Researcher: The target is a DUF433 domain-containing protein from Pseudomonadota.

Target sequence: MTDWTTCAAVERNPRKISGAWAFTGTRVPVYALFENLESGATVSDFLEWYPEVQDWQVMAVLKHEAEYFKTPDGE

Starting nanobody: EVQLVESGGGLVQAGGSLRLSCAASGFTSNFLVDGWYRQAPGKQRVVVASILIGDITEYPDSVKGRFTISRDNAKNTVYLQMNSLKPEDTAVYYCAKLSLTRDFKKHWGQGTQVTVSS

Predicted starting complex, target first:
């Protein structure tokens, strides 16, 4: 499970979206990005469909998740 | 089951170039990250190139400007172009992919040897 507390592009408000992590200043949950990408959508598609989300926010979320990739498994 | 197969490794003289390929099969969705690691004898496996969905690339300083990651989605293949090779680049190079499935599982290839002679 990703720790979003250090990602500036997202925020969590217990009173919004059942406390889900969302792109800062929007009501668009972070999981919507990943669900759309998993279904085959592009980042450009997502930004077109959710225009309140800014490009830098999507990039920050993707970079945040990619940090797990850079750390080699202890295996 | 996702399978990754590297190719393109071999012996090359210092200053030379190699292009590694990573062919993926057995998947049903895109990957969040495609990348290349290397492991020199007695050292930890470290990332040398990554490309995110959305085409953002990242490289450690040790290879920046010399290595370029790219991908061909039509062929489900990821490449590592390695230029200006040095003996210190000698390692087993591994393709790795982080899947977009709910597990965010990291998949590894078997590795391909790159040897750079002086």
């Amino acid at each position: 499970m990703t720790d979003w507390t250090t990602c500036a592009a997202v925020e969590r408000n217990p009173r919004k979206i059942s406390g889900a992590w969302a792109f800062t200043g929007t009501r668009v949950p972070v999981y919507a990005l990943f669900e759309n990408l998993e279904s085959g959508a592009t980042v450009s598609d997502f930004l077109e469909w959710y225009p309140e989300v800014q490009d830098w926010q999507v990039m920050a979320v993707l970079k945040h998740e990619a940090e797990y990739f850079k750390t080699p498994d202890g295996e | 089951e996702v399978q990754l197969v590297e190719s393109g490794g071999g012996l090359v003289q210092a200053g030379g170039s190699l292009r590694l390929s990573c062919a993926a099969s057995g998947f049903t969705s895109n990957f969040l990250v495609d990348g290349w690691y290397r492991q020199a004898p007695g050292k930890q496996r470290v990332v040398v190139a990554s490309i995110l969905i959305g085409d953002i690339t990242e490289y450690p300083d040790s290879v920046k400007g010399r290595f370029t990651i790219s991908r061909d989605n039509a062929k489900n293949t990821v490449y590592l172009q390695m230029n200006s090779l040095k003996p210190e680049d000698t390692a087993v190079y591994y393709c790795a992919k982080l899947s977009l499935t709910r597990d965010f599982k990291k998949h590894w290839g078997q590795g391909t040897q790159v040897t750079v002679s002086s």

Modeller: All structures and binding effects here are inferred by computation, not measured.

Researcher: Numbering sequentially along the nanobody, what does p.Gly35Arg/p.Leu52Arg/p.Ala96Ser/p.Lys106Ala do?

Modeller: It gives a predicted loss. Neither design has a reliable placement on the target, so contacts cannot explain it. The start remains the baseline.

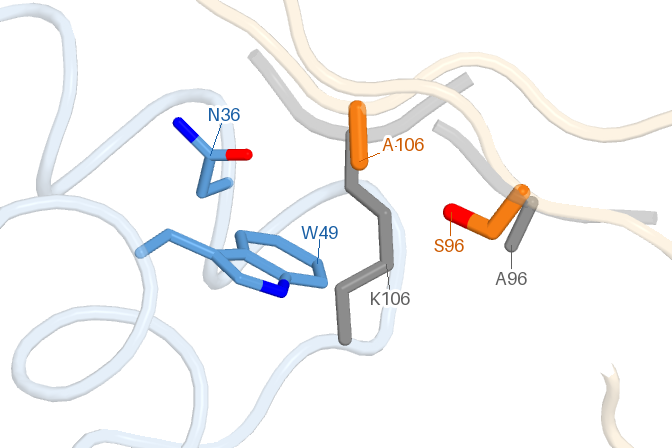
Binder swaps p.Lys106Ala/p.Ala96Ser near target Asn36 and Trp49, old binder overlaid, with old side chains gray, new ones orange and target residues blue. In every panel, a dashed line is a polar contact in that particular model; only those that persist from model to model count as bonds in the text.

Researcher: And p.Ile53Leu/p.Gly54Asn/p.Glu58Thr/p.Phe104Leu, in CDR2 and CDR3?

Modeller: A loss is predicted, again without a dependable pose to interpret.

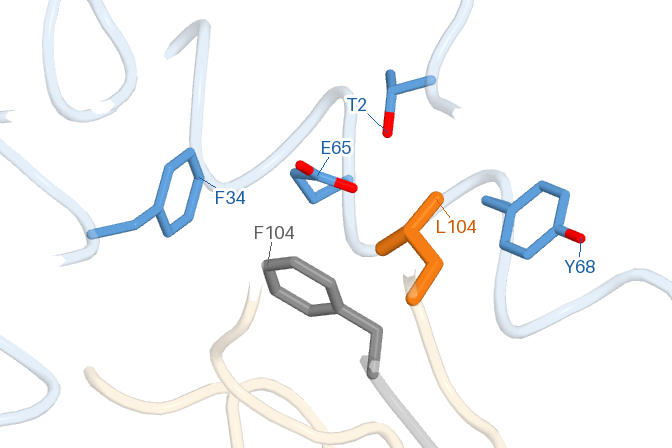
Swap p.Phe104Leu with target Phe34, Glu65 and Tyr68.

Researcher: What about p.Val33Tyr/p.Leu52Lys/p.Leu100Gln, one swap in each CDR?

Modeller: Predicted binding hardly changes, and the placement stays uncertain.

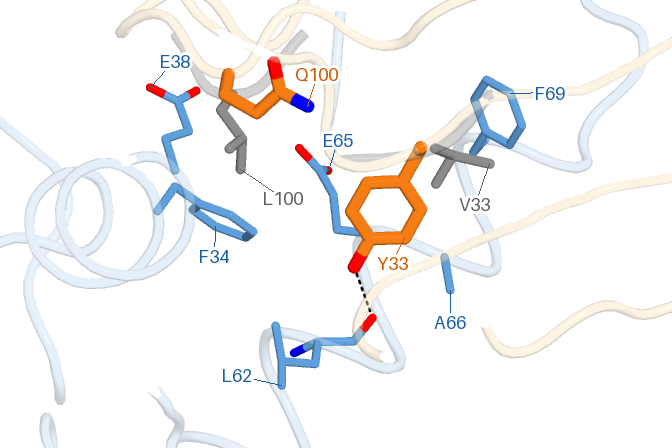
Swaps p.Val33Tyr/p.Leu100Gln near target Phe34, Glu38 and Phe69, old binder overlaid.

Researcher: How does p.Ser29Arg/p.Val33Ile/p.Gly35Glu/p.Ile53Leu fare?

Modeller: These CDR1 and CDR2 swaps bring a predicted loss, with no trustworthy contacts to explain it.

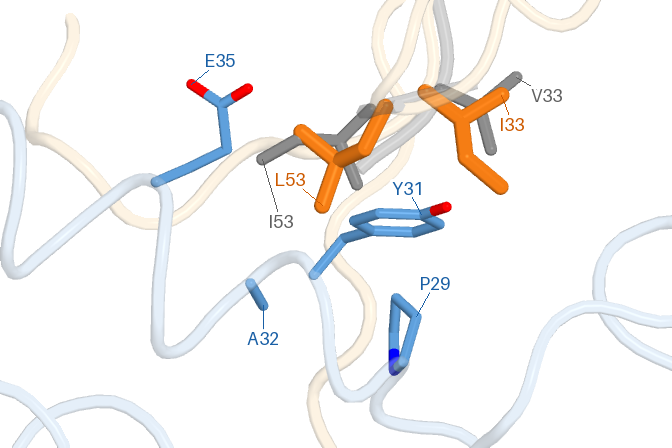
Swaps p.Ile53Leu/p.Val33Ile near target Tyr31 and Glu35, old binder overlaid.

Researcher: And p.Gly54Asn/p.Leu98Arg/p.Leu100Ala/p.Phe104Gly?

Modeller: The prediction is about level, so the baseline stays, but a pose emerges. Binder Arg98 forms a salt bridge with target Glu65 and rests against Phe69. Binder Asn54 meets target Met59 and Leu62, and binder Ala100 meets target Leu37.

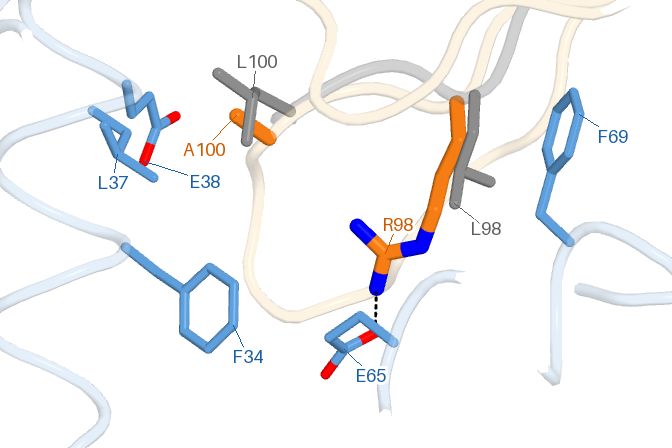
Swaps p.Leu100Ala/p.Leu98Arg with target Leu37, Glu65 and Phe69.

Researcher: What comes of p.Gly54Asn/p.Leu100Ile/p.Thr101Tyr?

Modeller: A predicted gain makes this variant the baseline. In CDR3, Ile100 lies against target Leu37 and Glu38, and Tyr101 against that same glutamate. CDR2's Asn54 only grazes the target. Branched and aromatic side chains may cover this helical patch better, though no swap is tested alone.

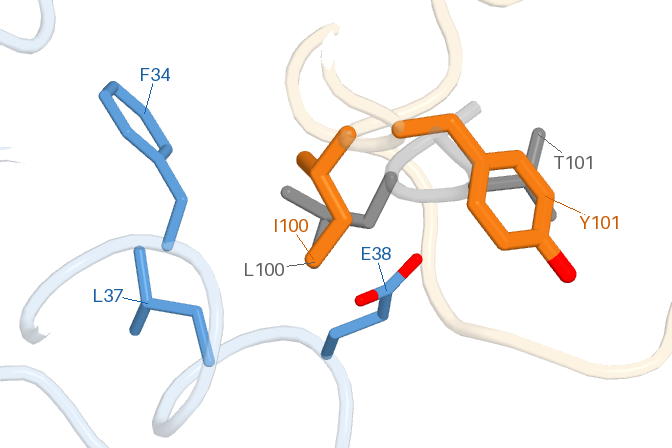
Swaps p.Leu100Ile/p.Thr101Tyr with target Phe34, Leu37 and Glu38.

Researcher: From there, what about p.Asn30Met/p.Ile53Lys/p.Glu58Gly/p.Ile100Val?

Modeller: Binder Ile53 and Ile100 cover target Leu37, which binder Asn30 brushes, while binder Glu58 pairs with target Lys70. The predicted loss is large, and the pose becomes unreliable. Removing a salt bridge while putting charge beside a leucine may be responsible.

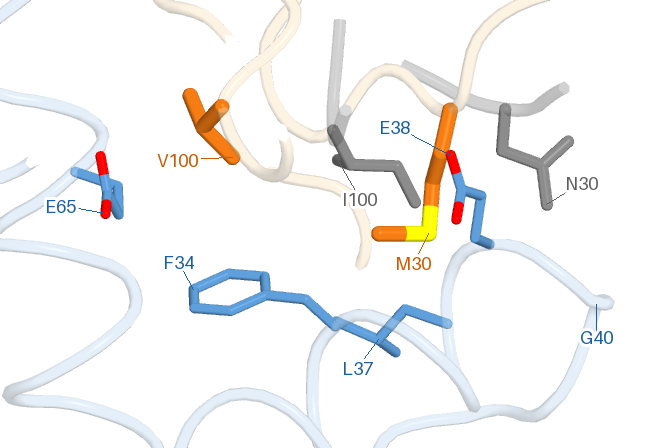
Swaps p.Ile100Val/p.Asn30Met overlaid on the baseline pose, near target Leu37, Glu38 and Gly40.

Researcher: And p.Asn30Glu/p.Ser50Phe/p.Lys106Leu?

Modeller: Binder Ser50 and Lys106 both touch target Phe69, and the lysine hydrogen-bonds to the backbone of target Tyr68, Phe69 and Thr71. The variant shows a predicted loss and no clear placement. Phenylalanine may crowd the serine's site, and leucine cannot supply those bonds.

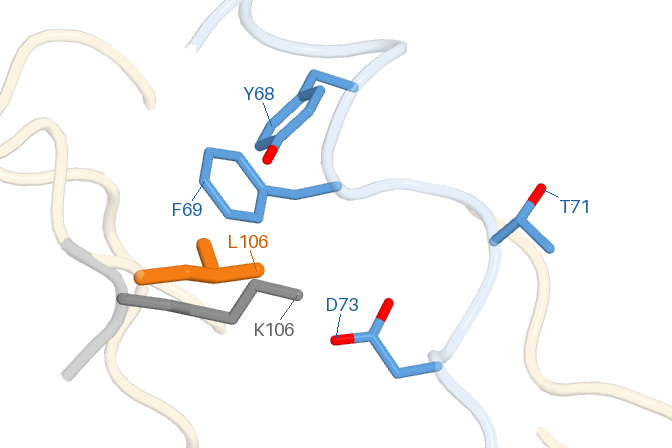
Swap p.Lys106Leu with target Tyr68, Phe69 and Thr71.

Researcher: What does p.Asn30Phe/p.Asn54Phe/p.Lys97Tyr/p.Ile100Lys do?

Modeller: Of these binder residues, only Ile100 makes substantial contact, with target Leu37 and Glu38. A large loss is predicted, leaving no dependable pose. Three new rings and a charge at a packing position may be hard to accommodate.

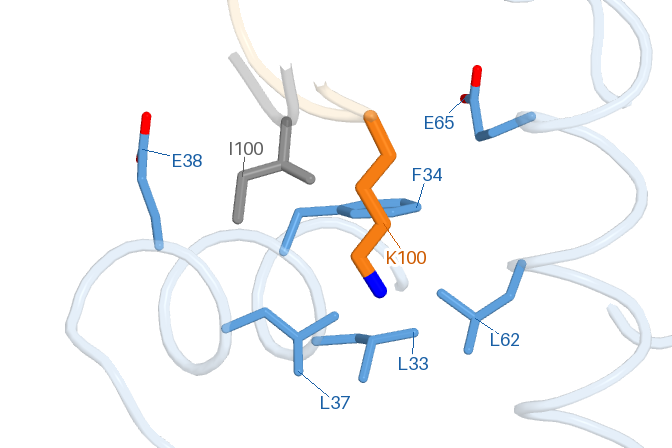
Swap p.Ile100Lys overlaid on the baseline pose, near target Phe34, Leu37 and Glu38.

Researcher: How about p.Leu32Lys/p.Ser50Trp/p.Arg102Leu?

Modeller: Binder Leu32 leans on target Glu65, binder Ser50 on target Phe69, and binder Arg102 has no regular partner. This brings a large predicted loss and an unresolved pose. Bulk at binder position 50 is again a suspect, though unproven.

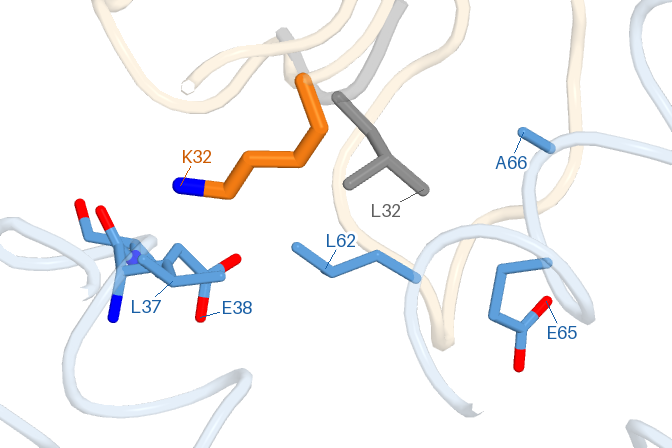
Swap p.Leu32Lys overlaid on the baseline pose, near target Leu62 and Glu65.

Researcher: And p.Leu32Gln/p.Leu98Gln/p.Lys106Leu?

Modeller: The two binder leucines cover target Glu65, Tyr68 and Phe69, beside the lysine's backbone bonds. The predicted loss is again large, with no reliable placement. Polar glutamines may replace that nonpolar packing poorly.

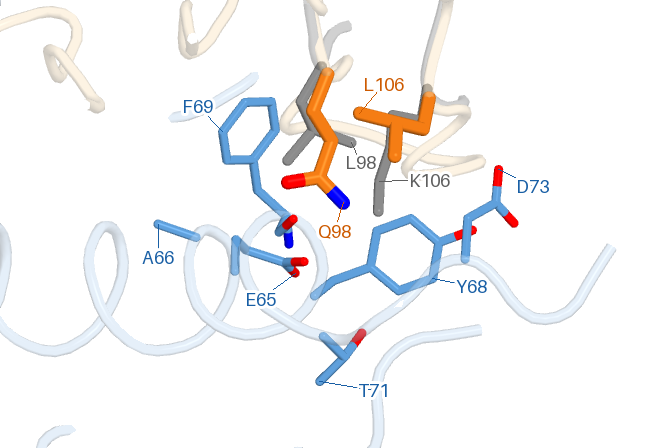
Swaps p.Lys106Leu/p.Leu98Gln overlaid on the baseline pose, near target Tyr68, Phe69 and Thr71.

Researcher: What happens with p.Lys97Val/p.Tyr101His/p.Lys106Val, all in CDR3?

Modeller: Binder Lys97 skims target Phe69, binder Tyr101 touches target Glu38, and binder Lys106 holds the target backbone. Predicted binding is essentially unchanged, and the baseline stays. Binder Val106 gives up the backbone bonds, and binder Trp108 loses its bond to target Asp73. Binder His101 hydrogen-bonds to target Glu38, perhaps compensating.

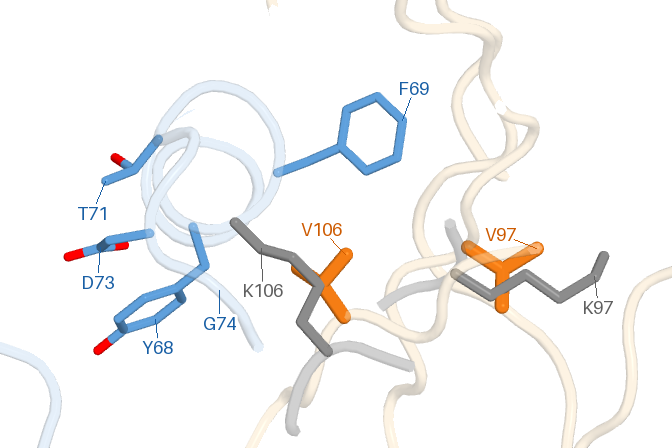
Swaps p.Lys106Val/p.Lys97Val with target Tyr68, Phe69 and Asp73.

Researcher: And p.Thr28Ile/p.Ile56Thr/p.Ile100Leu/p.Phe104Gly?

Modeller: Binder Thr28 has no lasting contact. The isoleucines cover target Met59, Leu37 and Glu38, and the phenylalanine meets target Phe34 and Glu65. Neither gain nor loss is predicted, so nothing is kept. Binder Leu100 additionally reaches target Phe34, possibly offsetting the lighter contacts of binder Thr56 and Gly104.

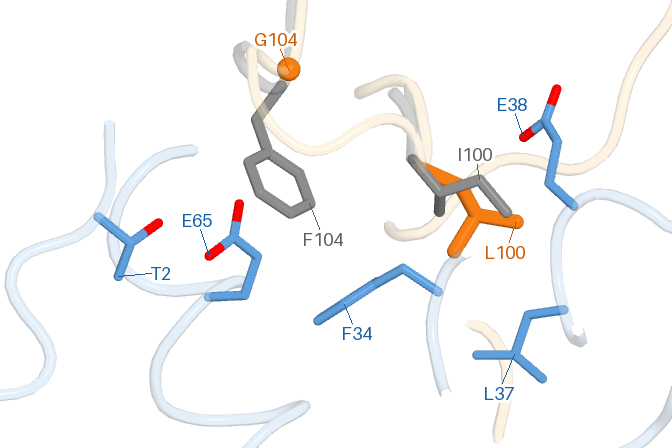
Swaps p.Ile100Leu/p.Phe104Gly with target Phe34, Leu37 and Glu65.

Researcher: What about p.Val33Ile/p.Leu98Arg/p.Arg102Tyr/p.Phe104Gly?

Modeller: Binder Val33 and Leu98 share target Phe69, binder Phe104 meets target Phe34 and Glu65, and binder Arg102 lacks a partner. The result is a large predicted gain and a new baseline.

Binder Tyr102 rests on target Glu38 and hydrogen-bonds to Ser39. Binder Ile33 and Arg98 both contact target Phe69, the isoleucine also reaching target Glu65. Packing against target Glu38 shifts from binder Ile100 and Tyr101 to CDR1's Asn30 and Leu32. Glycine may let CDR3 rearrange and engage the new tyrosine, but the credit belongs to the set.

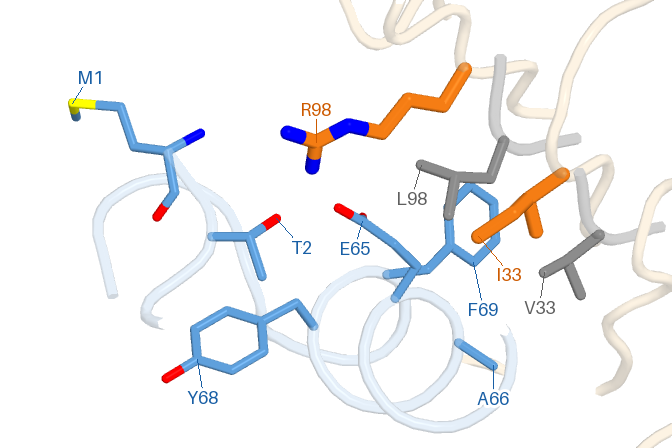
Swaps p.Leu98Arg/p.Val33Ile with target Glu65, Ala66 and Phe69.

Researcher: How does p.Asp34Glu/p.Ser50Thr/p.Tyr101Ser compare?

Modeller: Binder Asp34 grazes target Phe69, and binder Ser50 sits against it. Binder Tyr101 covers target Tyr31, Phe34 and Glu35, with hydrogen bonds to Tyr31, Glu35 and Glu38. A gain is predicted, and all three swaps carry forward.

Binder Thr50 touches target Phe69 and Lys70, plausibly helped by its extra methyl group. Binder Glu34 and Ser101 make only light contact, but binder Ile100 returns to target Leu37 and Glu38, and binder Ile33 adds target Ala66. Shedding the ring may let neighbouring residues settle.

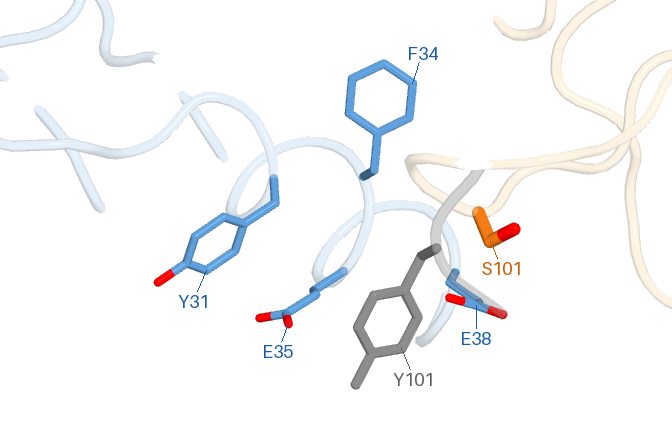
Swap p.Tyr101Ser with target Tyr31, Phe34, Glu35 and Glu38.

Researcher: And p.Ile33Trp/p.Glu34Tyr/p.Tyr102Phe/p.Lys106Met?

Modeller: Binder Ile33, Glu34 and Lys106 lie around target Phe69. Binder Tyr102 now nestles among target Met1, Trp4, Val30, Tyr31 and Phe34, hydrogen-bonding to Trp4. The variant suffers a large predicted loss. Binder Phe102, lacking the hydroxyl, keeps only target Tyr31 and Phe34. Binder Met106 drops the backbone bonds, and binder Trp33 and Thr50 lose their packing against target Phe69. Both patches probably weaken.

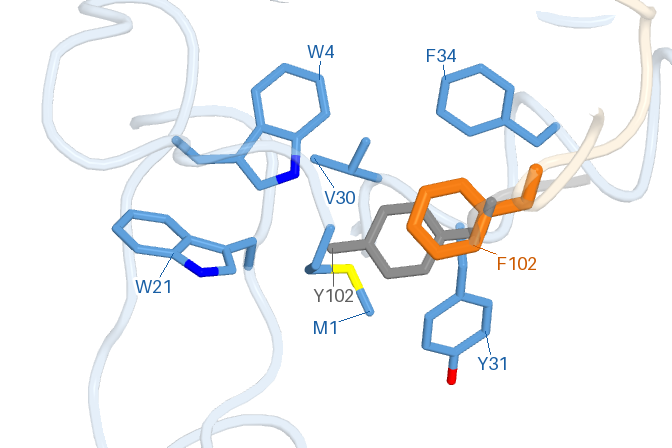
Swap p.Tyr102Phe with target Trp4, Tyr31 and Phe34.

Researcher: What does p.Thr50Ser/p.Arg98Phe/p.Ile100Leu/p.Tyr102Arg do?

Modeller: In order, the old residues touch target Phe69 and Lys70, form a salt bridge with Glu65, cover Leu37 and Glu38, and fill the Trp4 patch. A large loss is predicted. Binder Phe98 keeps target Phe69 but cannot pair charges, and binder Arg102 merely brushes target Glu38. Binder Ser50 loses target Lys70, while binder Leu100 shifts to target Phe34. The missing bridge and vacated aromatic patch are likely causes.

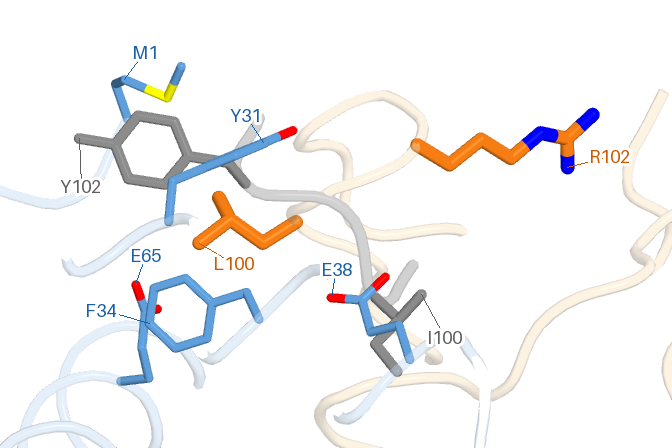
Swaps p.Tyr102Arg/p.Ile100Leu near target Tyr31, Phe34 and Glu38, old binder overlaid.

Researcher: And p.Leu32Phe/p.Glu58Arg/p.Arg98Val?

Modeller: Binder Leu32 contacts target Phe34 and Glu65. Binder Glu58 pairs with target Lys70, although close to Glu67, and binder Arg98 pairs with target Glu65. The predicted loss is large, and the placement becomes uncertain, plausibly because neither salt bridge can survive.

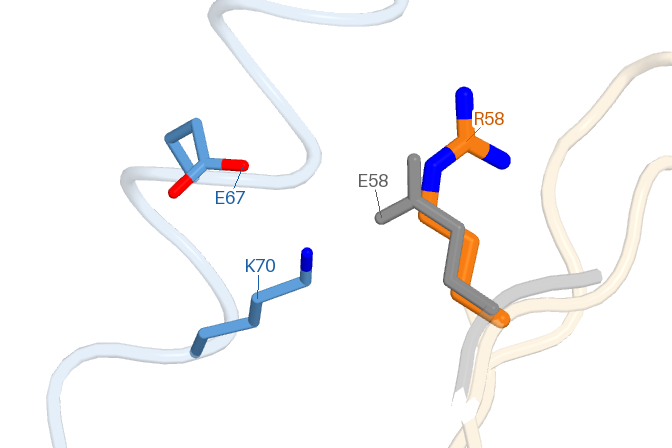
Swap p.Glu58Arg overlaid on the baseline pose, near target Glu67 and Lys70.

Researcher: What about p.Ile33Phe/p.Tyr102Leu/p.Asp103Met?

Modeller: Binder Ile33 covers target Glu65, Ala66 and Phe69, binder Tyr102 bonds to target Trp4, and binder Asp103 touches target Met1. This gives a predicted loss. Binder Phe33 adds target Leu62 and binder Met103 retains target Met1, but binder Leu102 reaches only target Tyr31 and Phe34. Binder Leu32, Thr50 and Leu52 also shed contacts. Leucine may underfill the tyrosine's site.

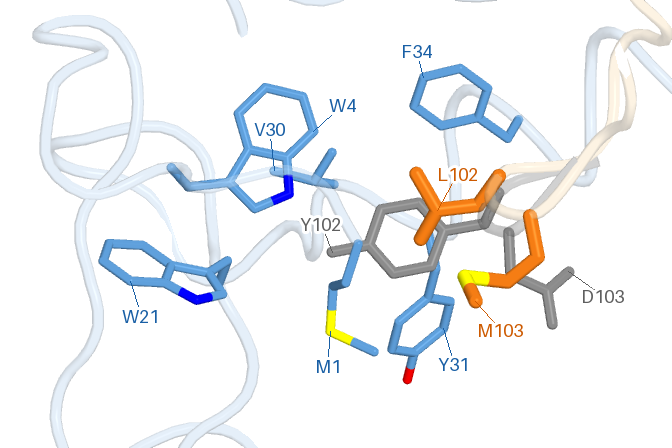
Swaps p.Tyr102Leu/p.Asp103Met with target Met1, Trp4, Tyr31 and Phe34.

Researcher: Which design is best overall?

Modeller: The one carrying p.Val33Ile/p.Asp34Glu/p.Ser50Thr/p.Gly54Asn/p.Leu98Arg/p.Leu100Ile/p.Thr101Ser/p.Arg102Tyr/p.Phe104Gly, with a large predicted gain over the start and a confidently modelled interface.

Final sequence: EVQLVESGGGLVQAGGSLRLSCAASGFTSNFLIEGWYRQAPGKQRVVVATILINDITEYPDSVKGRFTISRDNAKNTVYLQMNSLKPEDTAVYYCAKRSISYDGKKHWGQGTQVTVSS

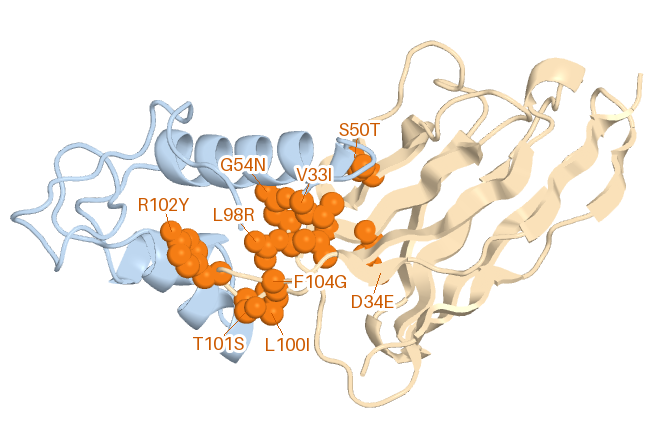
The final complex, target pale blue and binder pale orange, with side chains changed from the start as orange spheres.

Researcher: What does this target want from a binder?

Modeller: The predictions favor surrounding target Phe69 with binder Ile33, Thr50, Ala96, Arg98, Lys106 and framework Tyr37. They favor aliphatic side chains at binder positions 32, 52, 53 and 100 against the target helices, and tyrosine at 102, offering a ring for the aromatic patch and a hydrogen bond to target Trp4. Complementary charges join binder Glu58 to target Lys70 and binder Arg98 to target Glu65, while binder positions 101 and 104 can be small.

They disfavor large rings at binder position 50, polar replacements for its Leu32, and removing its salt bridges or Tyr102. Since the swaps all come in groups, each preference remains an inference.